Antibody Fv variants against a four helix bundle protein

Target, a four helix bundle protein: MSKLRTQNYNSNLKSNLRNRSYLFSLDIIKLISSLPNQRIYWTICDQLLRSATSIGANIIEAKASSSRKDFIKFYEIALKSGNETKYWLYLLRDSNLVTDEDVGKLIVEAEELVNMIASSLLTLKGKK

Starting heavy chain (HC) and light chain (LC), each numbered sequentially: VH: QVQLQESGPGLVKPSETLSLTCAVSGYSINSRSYWGWIRQPPGKGLEWIGSIFNKVNTKYNPSLKSRVTISVDTSKNQFSLKLSSVTAADTAVYYCAGPPKKRRILENWGQGTLVTVSS VL: QSVLTQPPSVSAAPGQKVTISCSGSSSLFYRGYISWYQQLPGTAPKLLIYDDNKRPSGIPDRFSGSKSGTSATLGITGLQTGDEADYYCGTGDFVNGNVFGGGTKLEIK

Backbone model:
Amino acid sequence: MSKLRTQNYNSNLKSNLRNRSYLFSLDIIKLISSLPNQRIYWTICDQLLRSATSIGANIIEAKASSSRKDFIKFYEIALKSGNETKYWLYLLRDSNLVTDEDVGKLIVEAEELVNMIASSLLTLKGKK
Amino acid sequence: QVQLQESGPGLVKPSETLSLTCAVSGYSINSRSYWGWIRQPPGKGLEWIGSIFNKVNTKYNPSLKSRVTISVDTSKNQFSLKLSSVTAADTAVYYCAGPPKKRRILENWGQGTLVTVSS
Amino acid sequence: QSVLTQPPSVSAAPGQKVTISCSGSSSLFYRGYISWYQQLPGTAPKLLIYDDNKRPSGIPDRFSGSKSGTSATLGITGLQTGDEADYYCGTGDFVNGNVFGGGTKLEIK
């Protein structure tokens, strides 16, 4: 009787990750679009856009994969991309290119996405 | 003790450019400072006009953005507002405000200056 | 009108408690931190609350703020006649810049 609730809970968690990473990518695009059209912003924003959108893209690729090994491989790329995204967000903040509020909530969301992906990897590798 | 003081003409003719300056004392404008312009038509609420961070990162109210320019003059420790093509609807008390920090919080406000748009 | 919605007025007697609400879109409340401003008649706005619930130095603790979902609340206890003013909520993010509510007139009766 209770296994249906467990399946729905796990399904909601994975759906939440996919949806949240997609919405995160949209917010990163909006952030970048709001910044001045100047060279110092171009370089950092190009890297941020690539890494941030890679999170959700690799989660989608994992869902389409045909093996557990490939599923894990895509999640590992998503994890690395999430950690790289945090680096670029901190760089924007600490270089004074944006206000703290411009990126503060995005940093928190990136941390939460990284934590969700890492937890899923532990489960997939049988360590949980 | 950051203090802000608006200055500029109190009367502007329609179709001309409204030009105001905010003098900042007690703080040197720098790469970590956020400054804004807000207006309040008589008897009405507050309307954000625009802001500037790090002397170059400007953002403007979408309803005004084609007519607004905000800039900083660090040698005079001032920031400025220009609003082009004014009409009677632009009559308001104009405030400058801002934090001395990398925050969007409008902690310090000038006393405000009334600008009337009239022939 | 305003992207942040406030009641146009509230009233209460001296010594009582009042709350003033502020609501907006989910995206604005997710990305933004809520501030509250007091504007006494004929004066510039004064910051009362920032970061949803923090008070600047010099603001008494009878002023409080909270945020939940798409709603924020300014609470004022121990009302004094000097509290009669207009109160504005405000927020901002990289998408919307700074935005203000329409304001709430507090009448002390």

All structures and binding outcomes were computed predictions, not measurements.

Variant 1 changed HC asparagine 30 to serine, HC valine 56 to glutamate and LC arginine 31 to tyrosine. HC Asn30 had no stable contact, HC Val56 grazed target Pro36 and Gln38, and LC Arg31 formed a salt bridge with target Asp27 near Lys30. Predicted binding was reduced relative to the start. LC Tyr31 hydrogen bonded to both Asp27 and Lys30, but LC Phe94 and Val95 lost packing there. The new bonds may not have repaid the lost charge pair and packing.

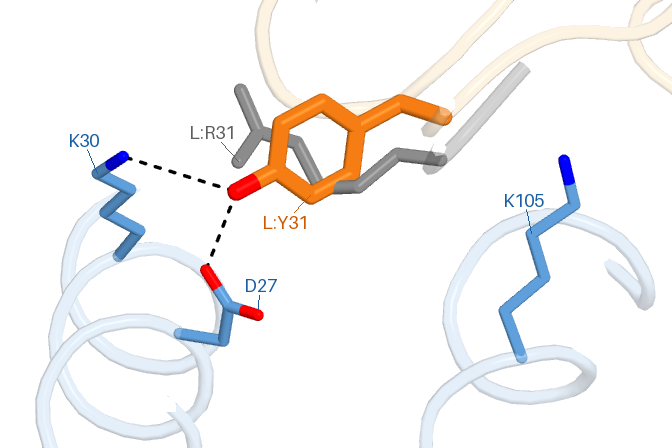
LC arginine 31 (gray) to tyrosine (orange), with target Asp27, Lys30 and Lys105 in blue. The close-ups each come from a single predicted structure, whose polar contacts are dashed; the text goes by what most predictions agree on, which may be fewer bonds.

Variant 2 changed HC lysine 102 to arginine and HC leucine 106 to phenylalanine. HC Lys102 paired with target Asp100 and hydrogen bonded to Asn96 and the Arg93 and Asp100 backbones; HC Leu106 made no lasting contact. Modelled binding was better than that of the start, making this the current lead. HC Arg102 kept those bonds and added a salt bridge to target Asp94, while HC Ser31 gained a hydrogen bond to target Asn96. The broad guanidinium group probably helped by reaching two carboxylates, though neither mutation was tested alone.

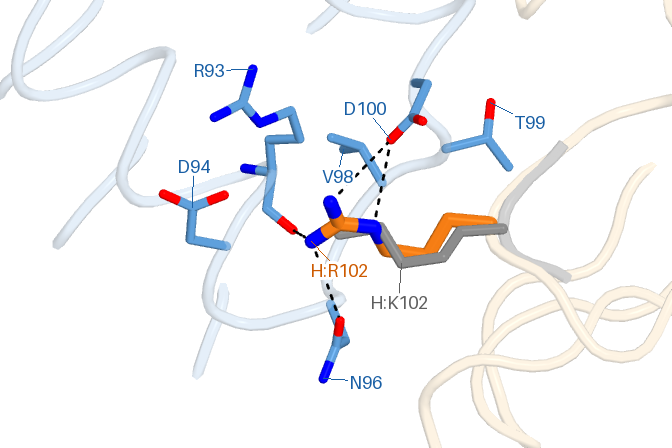
HC lysine 102 to arginine, with target Arg93, Asp94, Asn96 and Asp100.

Variant 3 changed HC arginine 32 to glycine, HC asparagine 54 to alanine and LC phenylalanine 29 to leucine. HC Arg32 rested against target Asn96, HC Asn54 bonded to that residue's backbone, and LC Phe29 brushed target Lys105. The mutations hurt predicted binding. Both shortened HC residues only skimmed Asn96, and HC Ser31 lost its bond to it. This looser hold likely outweighed a new hydrogen bond from HC Lys59 to the target Ser34 backbone.

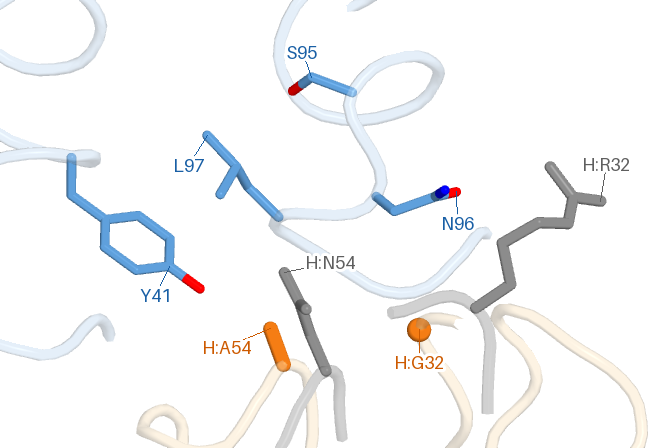
HC asparagine 54 to alanine and arginine 32 to glycine, with target Tyr41 and Asn96.

Variant 4 changed HC serine 31 to asparagine and LC isoleucine 34 to valine. Only the serine engaged the target, through its hydrogen bond to Asn96. Once the pair was introduced, the modelled interaction weakened. Neither new residue held a contact, and HC Arg102 shifted its packing from target Asn96 to Asp100. Losing the Asn96 bond in this combination may have contributed.

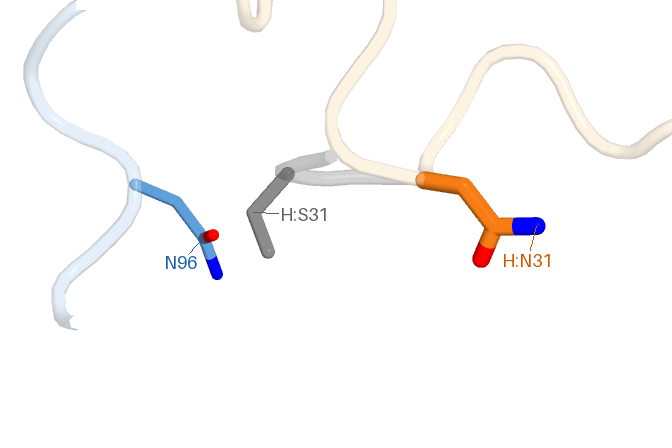
HC serine 31 to asparagine, with target Asn96.

Variant 5 changed HC tryptophan 35 to leucine and LC glycine 92 to serine. The tryptophan had no stable target contact, and the glycine grazed target Glu101. The outcome was a loss of predicted binding. LC Ser92 still only grazed Glu101 and contacts were gained elsewhere, so the interface did not explain the result. Removing a bulky tryptophan may have disturbed the support beneath the HC loops.

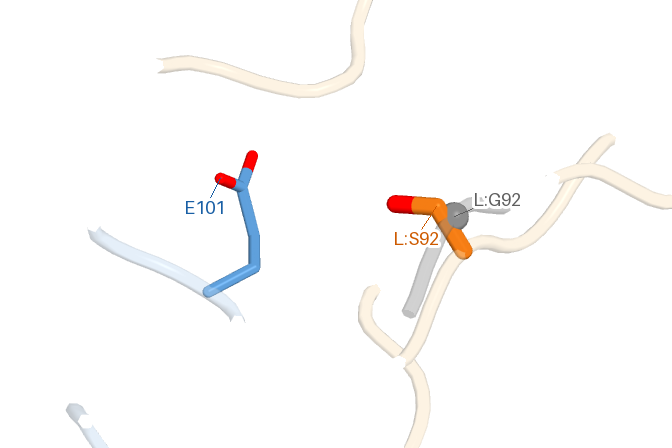
LC glycine 92 to serine, with target Glu101.

Variant 6 changed HC serine 31 to alanine, asparagine 57 to glycine and arginine 104 to tyrosine. The serine bonded to target Asn96, the asparagine engaged target Pro36 and the Leu97 backbone, and the arginine held target Thr99 and Glu101 while pairing with Asp102. Predicted binding was greatly reduced. The complex could not be modelled reliably, leaving new contacts unknown. Removing three polar attachments together was plausibly too costly.

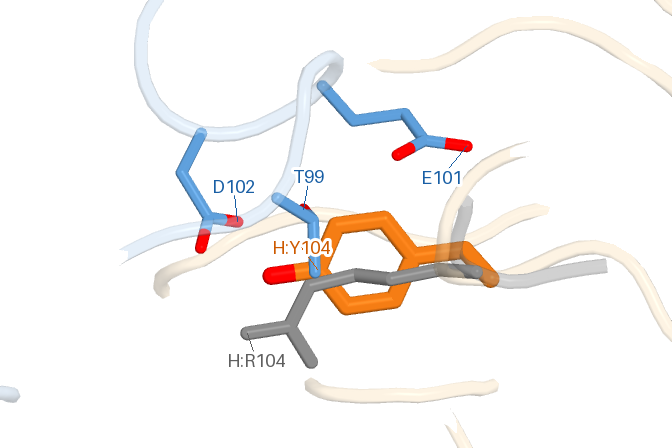
HC arginine 104 to tyrosine, overlaid on the earlier pose, with target Thr99, Glu101 and Asp102.

Variant 7 changed HC phenylalanine 53 to methionine, arginine 103 to tyrosine and arginine 104 to leucine. The phenylalanine lay along the target loop from Asn96 to Thr99, and the arginines paired with target Glu101 and Asp102. Computed binding was far worse than that of the current lead, and the binder's placement was uncertain. Losing two positive charges opposite an acidic stretch was a likely cause, perhaps compounded by losing the ring.

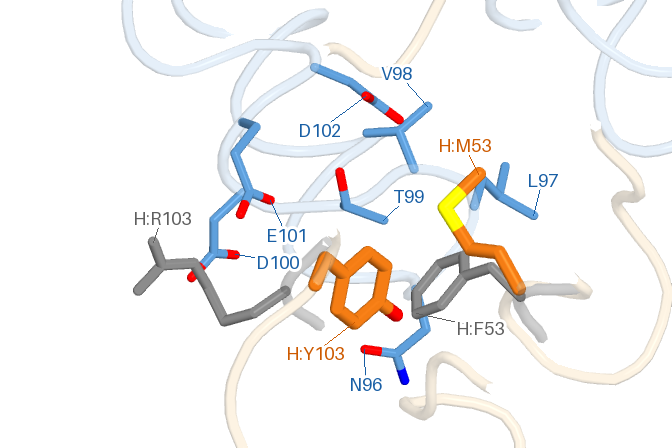
HC arginine 103 to tyrosine and phenylalanine 53 to methionine, overlaid on the earlier pose, with target Asn96 through Asp102.

Variant 8 changed HC serine 31 to asparagine and LC leucine 28 to isoleucine. The serine bonded to target Asn96, while the leucine had no regular partner. The mutations hurt modelled binding. As in variant 4, HC Asn31 did not pick up the Asn96 bond in this setting, a possible cause that could not be separated from the LC mutation.

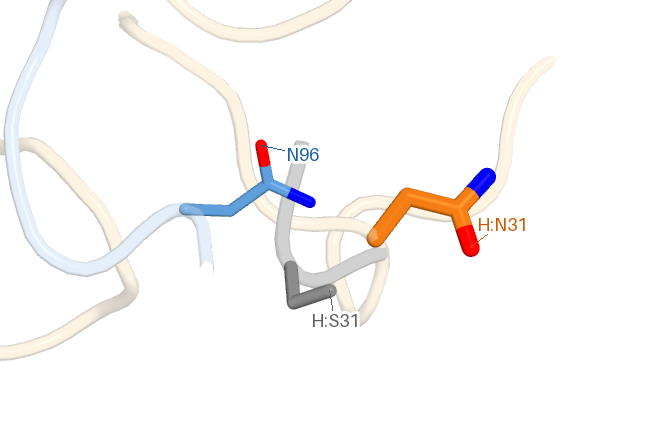
HC serine 31 to asparagine, beside target Asn96.

Variant 9 changed HC phenylalanine 53 to arginine, HC arginine 102 to leucine and LC tyrosine 33 to tryptophan. HC Phe53 covered target Asn96 to Thr99, HC Arg102 bridged target Asp94 and Asp100, and LC Tyr33 leaned on target Glu101 and Lys105. With these in place, the predicted interaction weakened sharply, and no dependable structure emerged. Leucine cannot form salt bridges, and arginine probably replaced the flat, nonpolar ring poorly.

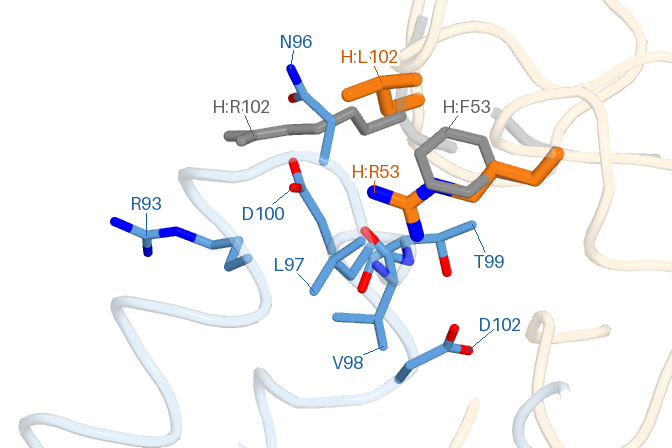
HC arginine 102 to leucine and phenylalanine 53 to arginine, overlaid on the earlier pose, with target Arg93 and Asn96 through Asp100.

Variant 10 changed HC asparagine 57 to glycine, arginine 102 to tyrosine and arginine 103 to glutamine. The asparagine met target Pro36 and Leu97, and the arginines paired with target Asp94, Asp100 and Glu101. The outcome was a large loss of computed binding. No trustworthy arrangement was found, but neutralizing two residues that faced the target's acids again seemed a likely reason.

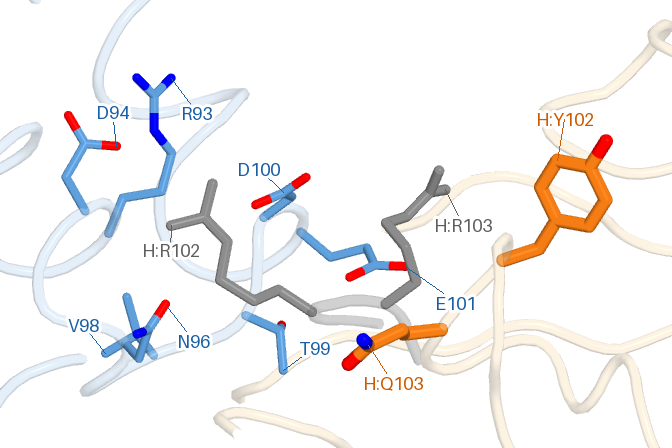
HC arginine 102 to tyrosine and arginine 103 to glutamine, overlaid on the earlier pose, with target Asp94, Asp100 and Glu101.

Variant 11 changed HC arginine 32 to tyrosine, LC arginine 31 to lysine and LC glycine 32 to leucine. These had respectively rested on target Asn96, paired with Asp27 and brushed Lys105. Predicted binding was strongly reduced. The replacements kept those contacts, and LC Lys31 also packed against target Lys105, but hydrogen bonds from HC Ser31, HC Asn57 and LC Tyr30 disappeared. Replacing a flexible glycine may have shifted the fit, though this was not isolated.

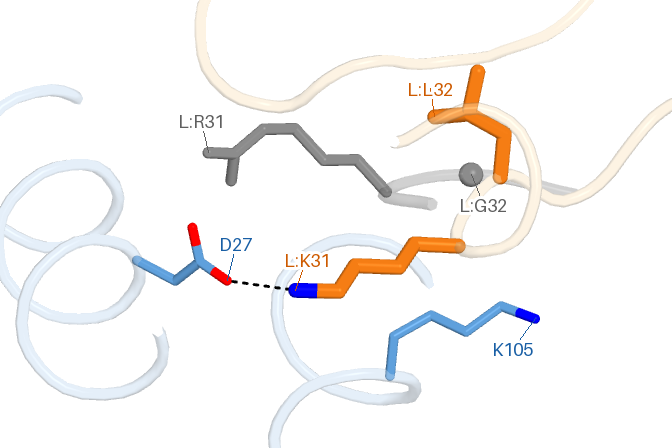
LC arginine 31 to lysine and glycine 32 to leucine, with the earlier binder overlaid on the new pose beside target Asp27 and Lys105.

Variant 12 changed HC serine 31 to asparagine, HC proline 99 to asparagine and LC glycine 92 to serine. The serine bonded to target Asn96, the proline had no stable contact, and the glycine grazed target Glu101. Modelled binding was better than that of variant 2, so this became the current lead. HC Asn31 now bonded to and packed against target Asn96, while HC Arg32 lost its packing there. LC Gly32 and Tyr33 gained hydrogen bonds with target Lys105. Since the other two mutations had appeared in poorer variants, removing the proline may have let the loops settle differently, although HC Asn99 held no contact itself.

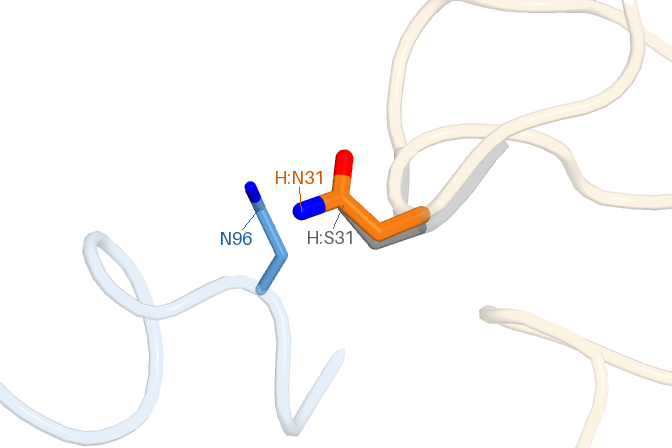
HC serine 31 to asparagine, shown with target Asn96.

Variant 13 changed LC arginine 31 to isoleucine and LC tyrosine 33 to arginine. The original arginine paired with target Asp27, and the tyrosine lay against target Glu101 and Lys105, bonding to the latter's backbone. The mutations hurt predicted binding. LC Ile31 lost Asp27, LC Arg33 retained only Glu101, and HC Asn31 released target Asn96. The missing salt bridge probably mattered, and a positive side chain may have suited target Lys105 poorly.

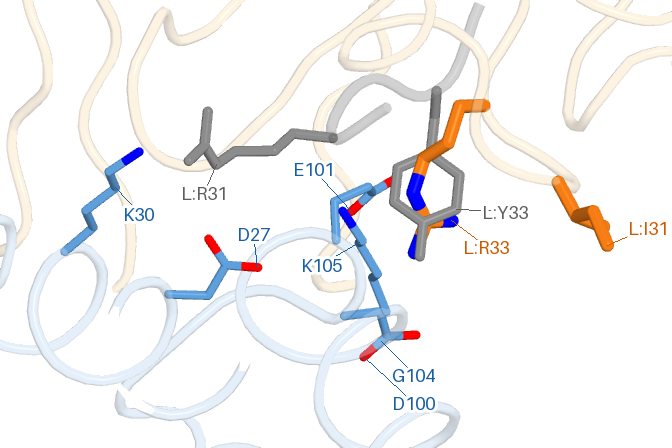
LC tyrosine 33 to arginine and arginine 31 to isoleucine, with target Asp27, Lys30, Glu101 and Lys105.

Variant 14 changed LC glycine 32 to tyrosine and LC serine 92 to leucine. The glycine's backbone bonded to target Lys105, and the serine skimmed target Glu101. Once both were introduced, the computed interaction weakened. LC Leu92 packed against Glu101, but LC Tyr33 lost its packing there, and LC positions 32 and 33 lost their bonds to Lys105. The added bulk likely displaced useful contacts.

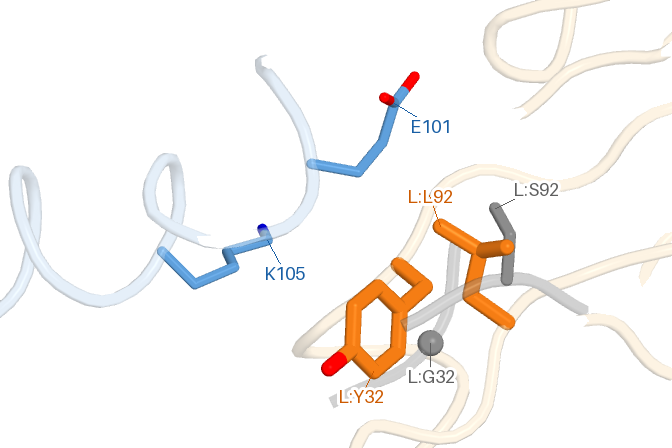
LC glycine 32 to tyrosine and serine 92 to leucine, with target Glu101 and Lys105.

Variant 15 changed HC arginine 103 to aspartate, HC isoleucine 105 to threonine and LC phenylalanine 29 to valine. The arginine formed a salt bridge with target Glu101, while the others lightly touched target Glu101 and Lys105, respectively. The outcome was a large loss of predicted binding. HC Asp103 put a negative charge beside Glu101, and hydrogen bonds to target Thr99 and Lys105 vanished. Turning attraction into repulsion was the likeliest cause.

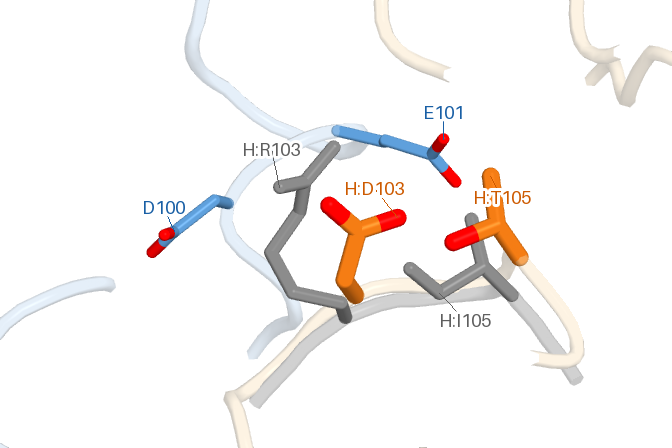
HC arginine 103 to aspartate and isoleucine 105 to threonine, with target Asp100 and Glu101.

Variant 16 changed HC asparagine 31 to serine, HC arginine 102 to glycine and LC phenylalanine 94 to tyrosine. The asparagine held target Asn96, the arginine bridged target Asp94 and Asp100, and the phenylalanine lay against target Lys30, Leu31 and Asp102. Modelled binding was greatly reduced. HC Ser31 kept the Asn96 bond and LC Tyr94 added bonds to target Asp27 and Ser34, but HC Gly102 merely grazed target Thr99. Loss of the arginine's network probably overwhelmed any gain.

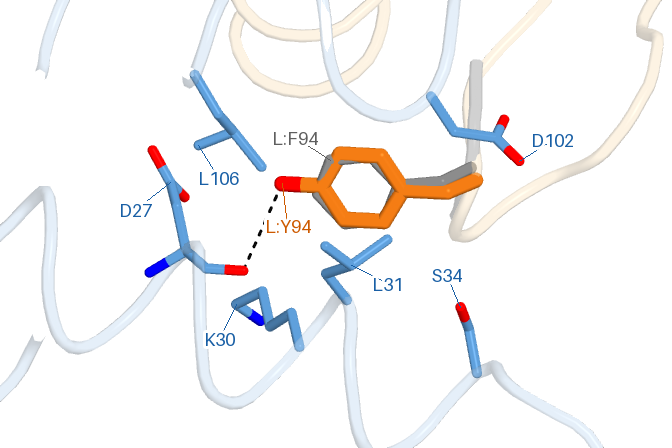
LC phenylalanine 94 to tyrosine, with target Asp27, Lys30, Leu31, Ser34, Asp102 and Leu106.

Variant 17 changed HC tyrosine 34 to phenylalanine, lysine 55 to serine and arginine 104 to serine. The tyrosine brushed target Thr99, the lysine had no lasting contact, and the arginine held target Thr99 and Glu101 and paired with Asp102. Predicted binding was better than that of variant 12, and this became the current lead. HC Phe34 packed against Thr99, HC Ser104 kept the Thr99 and Glu101 contacts, and HC Lys59 took over the Asp102 salt bridge. LC Phe94 and Val95 gained packing on target Asp27 and Lys30, although two LC backbone bonds to target Lys105 were lost. The handover of Asp102 may explain why this arginine could be spared, but no single mutation could be credited.

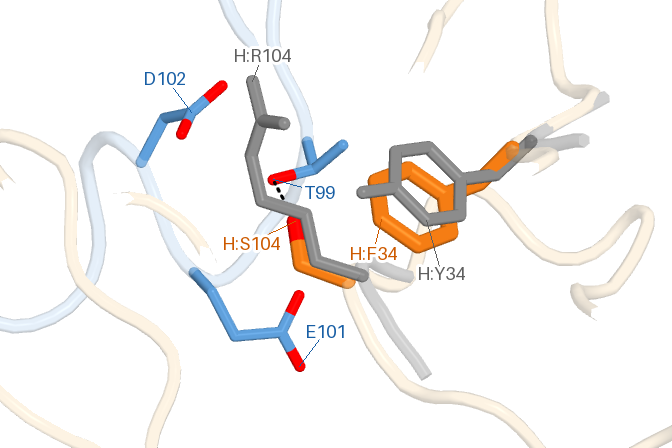
HC arginine 104 to serine and tyrosine 34 to phenylalanine, with target Thr99, Glu101 and Asp102.

The best design combined the mutations of variants 2, 12 and 17 and was predicted to bind far better than the start: VH: QVQLQESGPGLVKPSETLSLTCAVSGYSINNRSFWGWIRQPPGKGLEWIGSIFNSVNTKYNPSLKSRVTISVDTSKNQFSLKLSSVTAADTAVYYCAGNPKRRSIFENWGQGTLVTVSS VL: QSVLTQPPSVSAAPGQKVTISCSGSSSLFYRGYISWYQQLPGTAPKLLIYDDNKRPSGIPDRFSGSKSGTSATLGITGLQTGDEADYYCGTSDFVNGNVFGGGTKLEIK

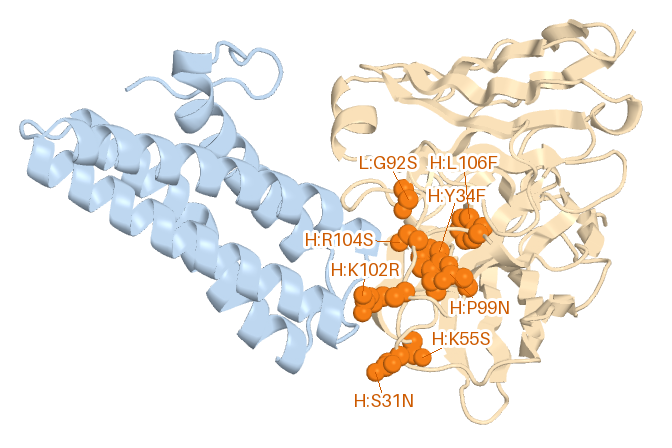
The final complex, with the target pale blue, the binder pale orange and side chains differing from the start as orange spheres.

Overall, the predictions favored positive charge facing the target's acidic stretch: arginine at HC 102 for Asp94 and Asp100, arginine at HC 103 for Glu101, and a partner for Asp102, which HC Lys59 supplied when HC 104 was serine. Along the target loop from Asn96 to Thr99, they favored aromatic rings at HC 34 and 53 and small hydrogen bonding side chains at HC 31, 54 and 57. On the neighboring helices, they favored LC Arg31 at target Asp27, LC Tyr33 against target Glu101 and Lys105, and an aromatic LC 94 over target Lys30 and Leu31.

The predictions disfavored removing or reversing the charge at HC 102 or 103, loosening the hold on target Asn96, and placing bulky residues at LC 32 or 92. Because every variant combined mutations, these preferences for individual positions remained inferences.